Nanobody designs against bacterial aspartate 1-decarboxylase

Target, aspartate 1-decarboxylase: MRLKNYLSAKIHNATVTRSDLHYVGSITIDKALLELTGMEKNERVLVVNNTSGSRLETYIIEGEANSGAIEMNGAAAHLIHPGDEVIIMAFTLAEKAFEPTTILVDEENKFIRYLNERASSPVDDC

Starting nanobody, numbered sequentially along the chain: QVQLVESGGGLVQAGGSLRLSCVVSGSIENVLLMGWYRQAPGKQRELVAAITRSGTTYYVDSVKGRFTISKDNAKKTVYLQMNSLKPEDTADYFCNLVYKRGGLGEVWGQGTQVTVSS

The two are predicted to dock like this:
């Protein structure tokens, strides 16, 4: 039996709304987005900054539902700033590949639609 | 294997109402979102309304206050109550389920036509 670490959920094109240096390193995510993706509080995520190319691992804290909150807490606030565009990814150990749950959000972090991932998709290019 | 069967479409005059139903044949245990999409001729498919497992609802702005999404988990059915219909609402309406990871992904119905005459 072999387990591989597969992408399980993704929030694409999220906009960081706040940074707070006074918290232990975490990411606060609008609970509505967690519900749409199946991500959970305390789940480990990889955050990739499309604006700067920085990336970090952290864990989820639930934000208020429908607030649009995407907040970088702790030292990560030096790497990812309000207004930055990020991708938030969760991974799951599994024996077999499966389709991840990916959502696209607007600049206010409102849900637009679910995505299918492929090279050169319209979401990735003009 | 899951199948979605839409019903309740038809021809209606502007200002009228219709209620769409979507019956799920199969498990809804790992469904994250149930939704209604529509596609007019020559246009891209767009989300109209969606409802989460917890009952949180989403609506496109053009239908807010006129359309209501609801569900009945015991009947494995999702509904779209469409009031104050306009000619612009004319489209094929599709039911959609989104499953949690490791499940079926997205599942679509075959659609039901709604035509609103002026």
């Amino acid at each position: 039996m072999r387990l591989k670490n597969y992408l399980s959920a993704k929030i694409h094109n999220a906009t960081v709304t706040r940074s707070d240096l006074h918290y232990v390193g975490s990411i606060t995510i609008d609970k509505a987005l967690l519900e749409l993706t199946g991500m959970e509080k305390n789940e480990r995520v990889l955050v990739v900054n499309n604006t700067s190319g920085s990336r970090l691992e952290t864990y989820i804290i639930e934000g208020e539902a429908n607030s649009g909150a995407i907040e970088m807490n702790g030292a990560a606030a030096h790497l990812i700033h309000p207004g930055d565009e990020v991708i938030i990814m969760a991974f799951t150990l599994a024996e077999k590949a499966f389709e991840p749950t990916t959502i696209l959000v607007d600049e206010e972090n409102k849900f637009i639609r679910y995505l299918n991932e492929r090279a050169s998709s319209p979401v990735d290019d003009c | 294997q899951v199948q979605l069967v839409e019903s309740g479409g038809g021809l209606v005059q502007a200002g009228g109402s219709l209620r769409l139903s979507c019956v799920v044949s199969g498990s809804i245990e790992n469904v994250l979102l149930m939704g209604w999409y529509r596609q007019a001729p020559g246009k891209q498919r767009e989300l109209v309304a969606a409802i989460t497992r917890s009952g949180t609802t989403y609506y496109v702005d053009s239908v807010k206050g006129r359309f209501t999404i609801s569900k009945d988990n015991a009947k494995k059915t999702v509904y779209l109550q469409m009031n104050s219909l306009k000619p612009e609402d004319t489209a094929d309406y599709f039911c959609n389920l989104v499953y949690k990871r490791g499940g079926l992904g997205e599942v679509w119905g075959q659609g039901t036509q709604v035509t609103v005459s002026s």

All structures and effects on binding were computed predictions, and none was measured.

The first design carried p.Leu33Ala in CDR1, and affinity for the target was predicted to increase. The leucine had packed against target Leu36, Phe111 and Tyr114, whereas alanine only grazed Leu36 and Tyr114. Binder Thr52 gained contact with Leu36, so the smaller side chain may have let CDR2 settle closer. This design became the template, the basis for further replacements and comparisons.

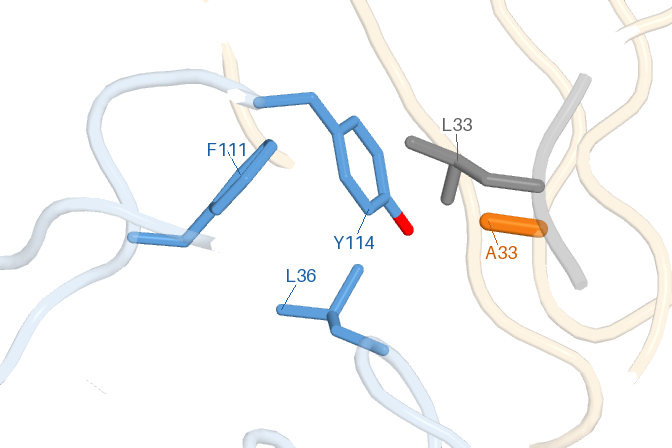
Replacement p.Leu33Ala near target Leu36, Phe111 and Tyr114, with the old side chain gray, the new one orange and target residues blue. Here and below, any dashes link polar atoms that lie close in one sampled model; only those that persist from model to model count as bonds in the text.

The replacement p.Thr52Arg in CDR2 amounted to a large downgrade to predicted binding. Threonine had hydrogen-bonded to target Glu35 and packed against it and Leu36. Arginine could in principle pair with a glutamate, but no reliable complex emerged, suggesting that it was too long for the space.

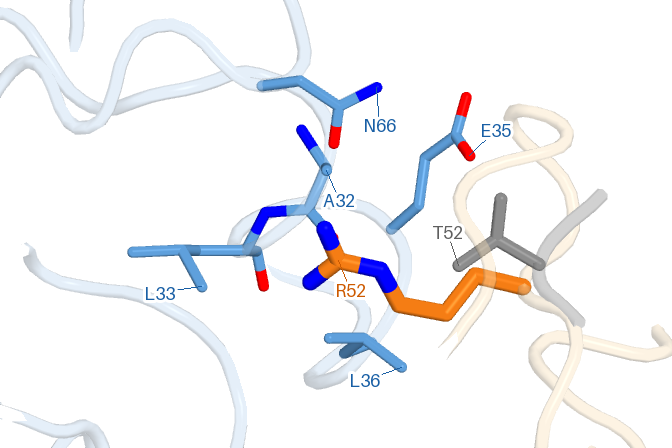
Replacement p.Thr52Arg, overlaid on the template's pose near target Glu35 and Leu36.

The verdict on p.Leu32Arg in CDR1 with p.Val98Ile in CDR3 was greatly reduced binding in the model. Binder Leu32 had rested against target Gly38, and binder Val98 against target Tyr114. The variant could not be placed with confidence. Either the new charge or the extra bulk could have been responsible.

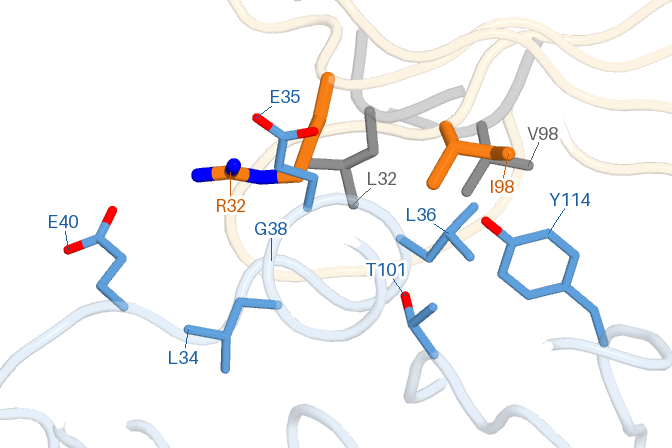
Replacements p.Leu32Arg and p.Val98Ile near target Gly38 and Tyr114.

Predicted affinity after p.Ser54Val and p.Thr56Glu, both in CDR2, was reduced. Valine packed against target Glu35 but could not make serine's hydrogen bond, and binder Thr52 lost its own bond to that residue. Position 56, previously in light contact with target Ala32 and Asn66, now brushed only Asn66. A new salt bridge from binder Arg53 to Glu35 did not make up the difference, and the two replacements' effects could not be separated.

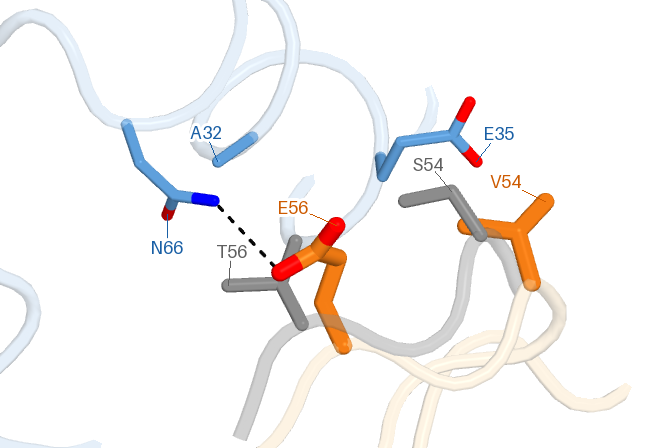
Replacements p.Ser54Val and p.Thr56Glu near target Ala32, Glu35 and Asn66.

With p.Thr52Phe, affinity was expected to fall sharply. The model gave no dependable pose to succeed the one in which threonine met target Glu35 and Leu36. Phenylalanine lacks the hydroxyl and adds a large ring, so a bulky side chain seemed unsuitable here even without a charge.

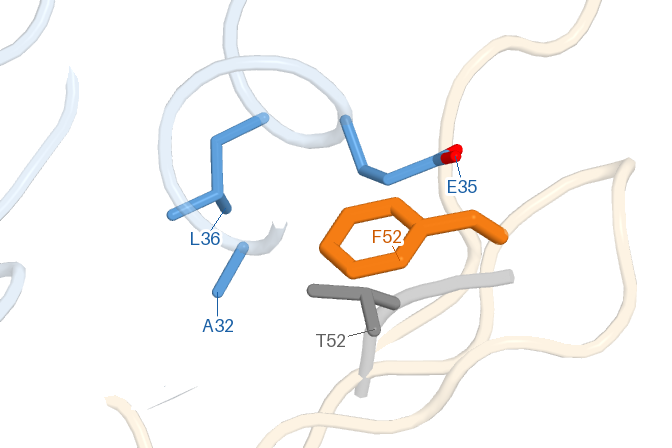
Replacement p.Thr52Phe near target Ala32, Glu35 and Leu36.

In the model, p.Arg53Lys in CDR2 was an essentially neutral replacement. Neither side chain kept a steady contact with the target, and the positive charge was conserved, so little changed at the interface. The template kept arginine.

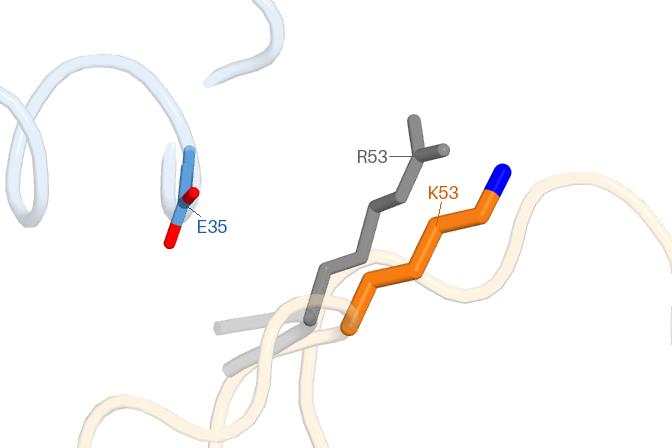
Replacement p.Arg53Lys, shown with target Glu35.

The computed verdict on p.Thr52Lys was much weaker binding. As with arginine, the complex could not be modelled convincingly. A positive charge apparently could not substitute for the close fit of a short hydroxyl-bearing side chain against target Glu35 and Leu36.

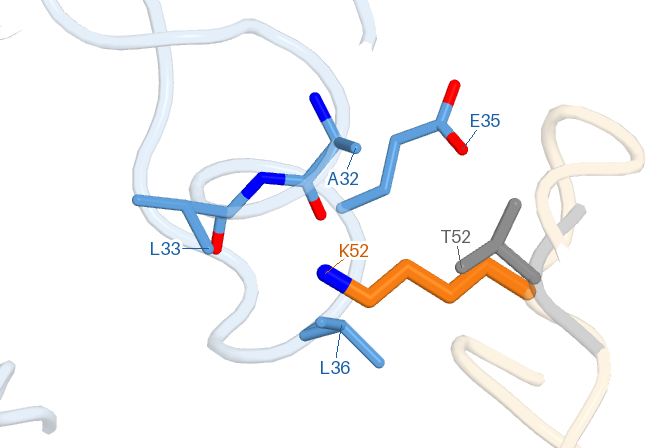
Replacement p.Thr52Lys, overlaid on the template's pose near target Glu35 and Leu36.

Modelled affinity after p.Val98Phe was greatly reduced. Valine had packed against target Tyr114, and although aromatic rings can stack, the phenylalanine variant found no trustworthy binding position. There was probably too little room for a second ring at this spot.

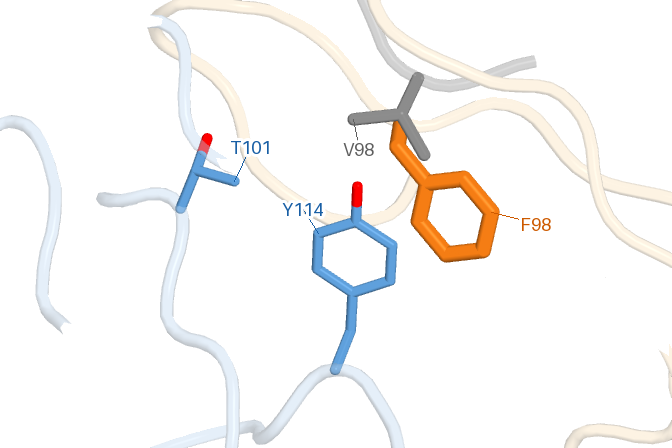
Replacement p.Val98Phe near target Thr101 and Tyr114.

When p.Ser54Asp was introduced, affinity was predicted to decrease. Serine had hydrogen-bonded to target Glu35. Aspartate still lay against that residue but brought one negative charge close to another, and repulsion was the likely cost.

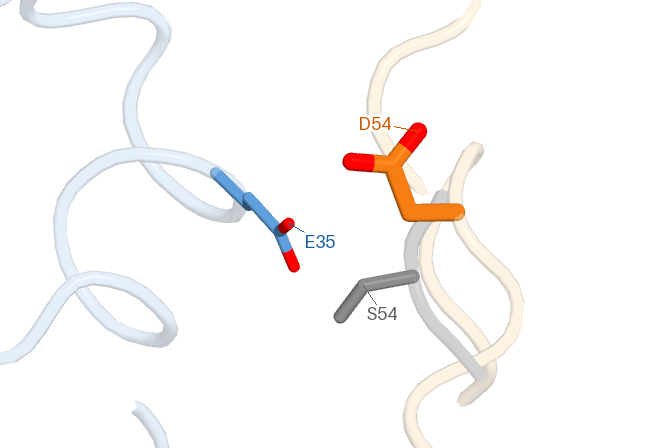
Replacement p.Ser54Asp beside target Glu35.

Together, p.Ala33Leu and the CDR3 replacement p.Arg101Ser were a downgrade to predicted binding, and the pose became uncertain. Binder Ala33 had lightly touched target Leu36 and Tyr114, while binder Arg101 had packed against target Ser8 and hydrogen-bonded to Thr92. Restoring leucine reversed the earlier gain, so the importance of the arginine remained unresolved.

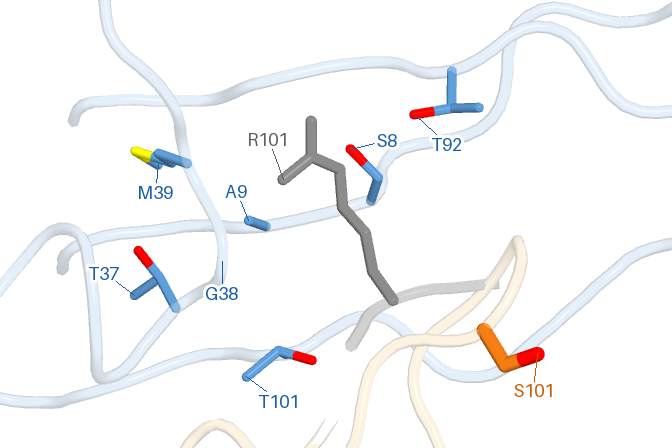
Replacement p.Arg101Ser, overlaid on the template's pose near target Ser8 and Thr92.

The verdict on p.Ser54Gly with p.Tyr99Phe in CDR3 was roughly unchanged binding in the prediction. Glycine gave up the hydrogen bond to target Glu35 and only skimmed it, while either ring at position 99 made marginal contact with target Thr101. The serine's bond thus looked dispensable, which pointed to charge rather than a missing bond as the trouble with aspartate. Neither replacement was kept.

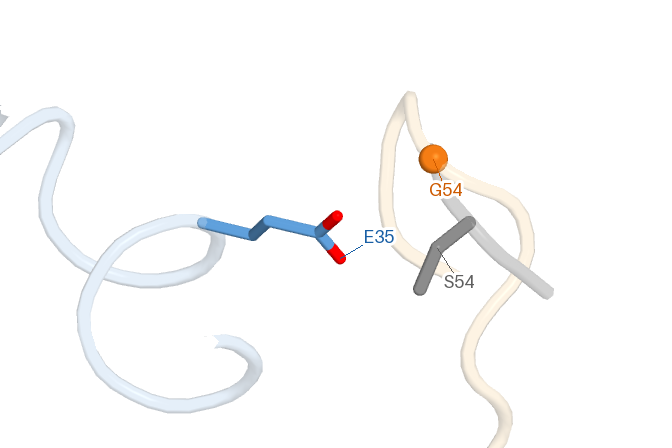
Replacement p.Ser54Gly beside target Glu35.

Expected affinity after p.Leu32Ile was about the same. Leucine had packed against target Gly38, and isoleucine packed against neighboring Thr37 instead. Side chains of the same size and hydrophobicity seemed interchangeable here, and the template kept leucine.

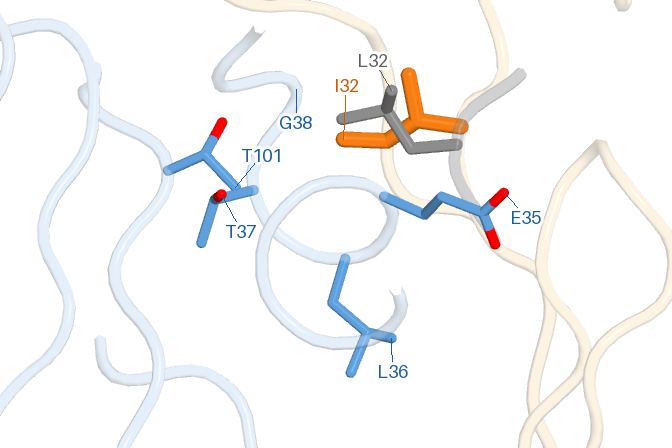
Replacement p.Leu32Ile near target Thr37 and Gly38.

With p.Leu32Tyr and p.Thr52Arg combined, affinity was predicted to drop steeply. The template's contacts from these positions to target Gly38, Glu35 and Leu36 gave way to an unreliable pose. Since arginine at 52 had done this alone, the design revealed little about tyrosine at 32.

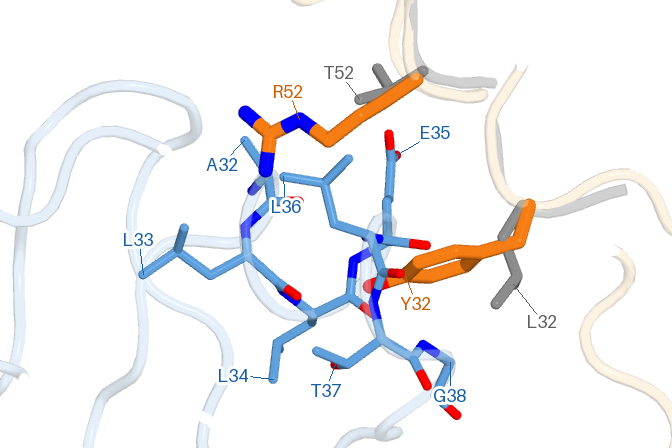
Replacements p.Leu32Tyr and p.Thr52Arg, overlaid on the template's pose near target Glu35, Leu36 and Gly38.

The replacement p.Leu104Tyr in CDR3 counted as a large upgrade to modelled binding. Leucine had made no lasting target contact. Tyrosine packed against target Glu99, Thr101 and Tyr114, and its backbone hydrogen-bonded to that of Glu99. The pose shifted: binder Leu32 moved from target Gly38 to Leu36, binder Ala50 met target Phe111, and binder Thr56 packed against target Ala32. The broad ring probably anchored a previously unengaged part of the loop. This design became the template.

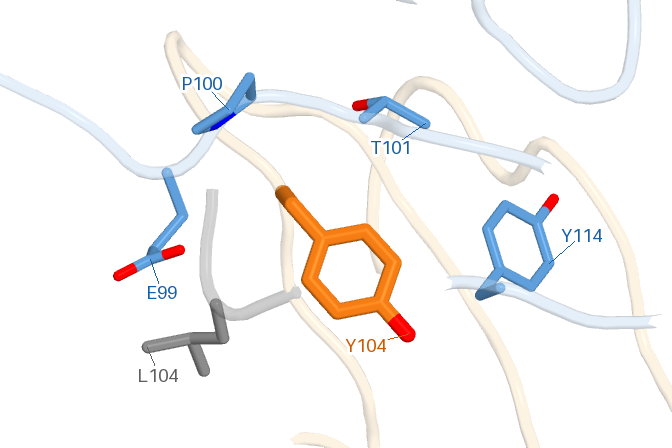
Replacement p.Leu104Tyr near target Glu99, Thr101 and Tyr114, with the earlier binder overlaid on the new pose.

The predicted verdict on p.Tyr58Met in CDR2 with p.Gly102Ser in CDR3 was improved binding. Tyrosine had packed against target Leu36, Lys110 and Phe111, and methionine kept only Leu36. Position 102 merely brushed target Phe98 before and after. Binder Thr56 gained a hydrogen bond to target Glu35, and binder Thr57 a backbone hydrogen bond to target Asn66. Against that, Thr56 lost its packing on Asn66, binder Leu32 left Leu36, and binder Asp61 approached the like-charged target Glu108. The slimmer methionine may have let CDR2 reseat, though neither replacement was tested alone. Both were kept.

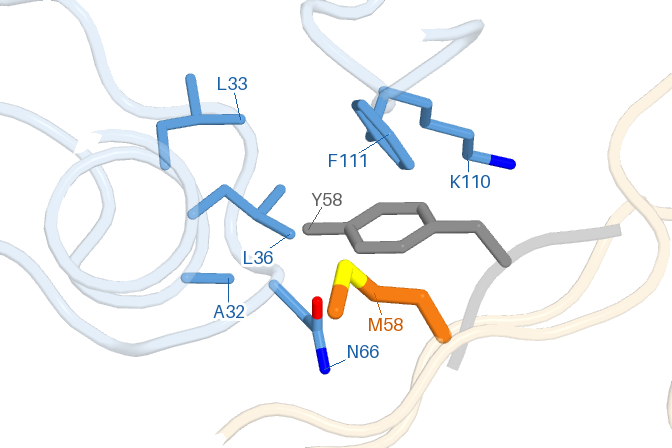
Replacement p.Tyr58Met near target Leu36, Lys110 and Phe111.

That design was the best overall. It carried p.Leu33Ala, p.Tyr58Met, p.Gly102Ser and p.Leu104Tyr, had a confidently modelled interface, and was predicted to bind far better than the starting nanobody.

Final sequence: QVQLVESGGGLVQAGGSLRLSCVVSGSIENVLAMGWYRQAPGKQRELVAAITRSGTTMYVDSVKGRFTISKDNAKKTVYLQMNSLKPEDTADYFCNLVYKRSGYGEVWGQGTQVTVSS

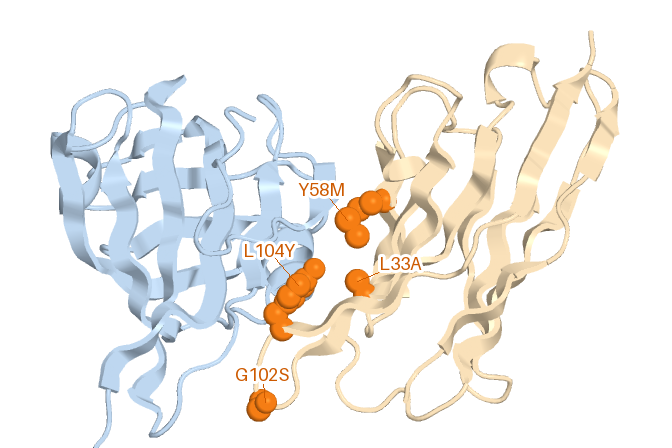
The final complex, with the target pale blue, the binder pale orange and side chains that differ from the start as orange spheres.

Around target Glu35 and Leu36, the predictions favored compact side chains on the binder. Threonine at 52 was preferred to every alternative tried, and Ser54 and Thr56 added hydrogen bonds to Glu35, although glycine appeared acceptable at 54. Alanine suited position 33, leucine or isoleucine suited 32, and methionine served at 58 when accompanied by Ser102. Around target Glu99, Thr101 and Tyr114, they favored tyrosine at binder position 104 and the small hydrophobic valine at 98. Binder Leu47 and Ala50 covered target Phe111, binder Lys100 hydrogen-bonded to target Ser8 and Thr101, and binder Asp61 formed a salt bridge with target Lys110, but those positions were never varied.

The predictions argued against long or aromatic side chains at binder position 52, phenylalanine at 98, a negative charge at 54 and leucine at 33. More contact from a single residue was not always better: added bulk helped at 104, where the old side chain had been unengaged, but was disfavored at 52 and 98, where a short one already fitted.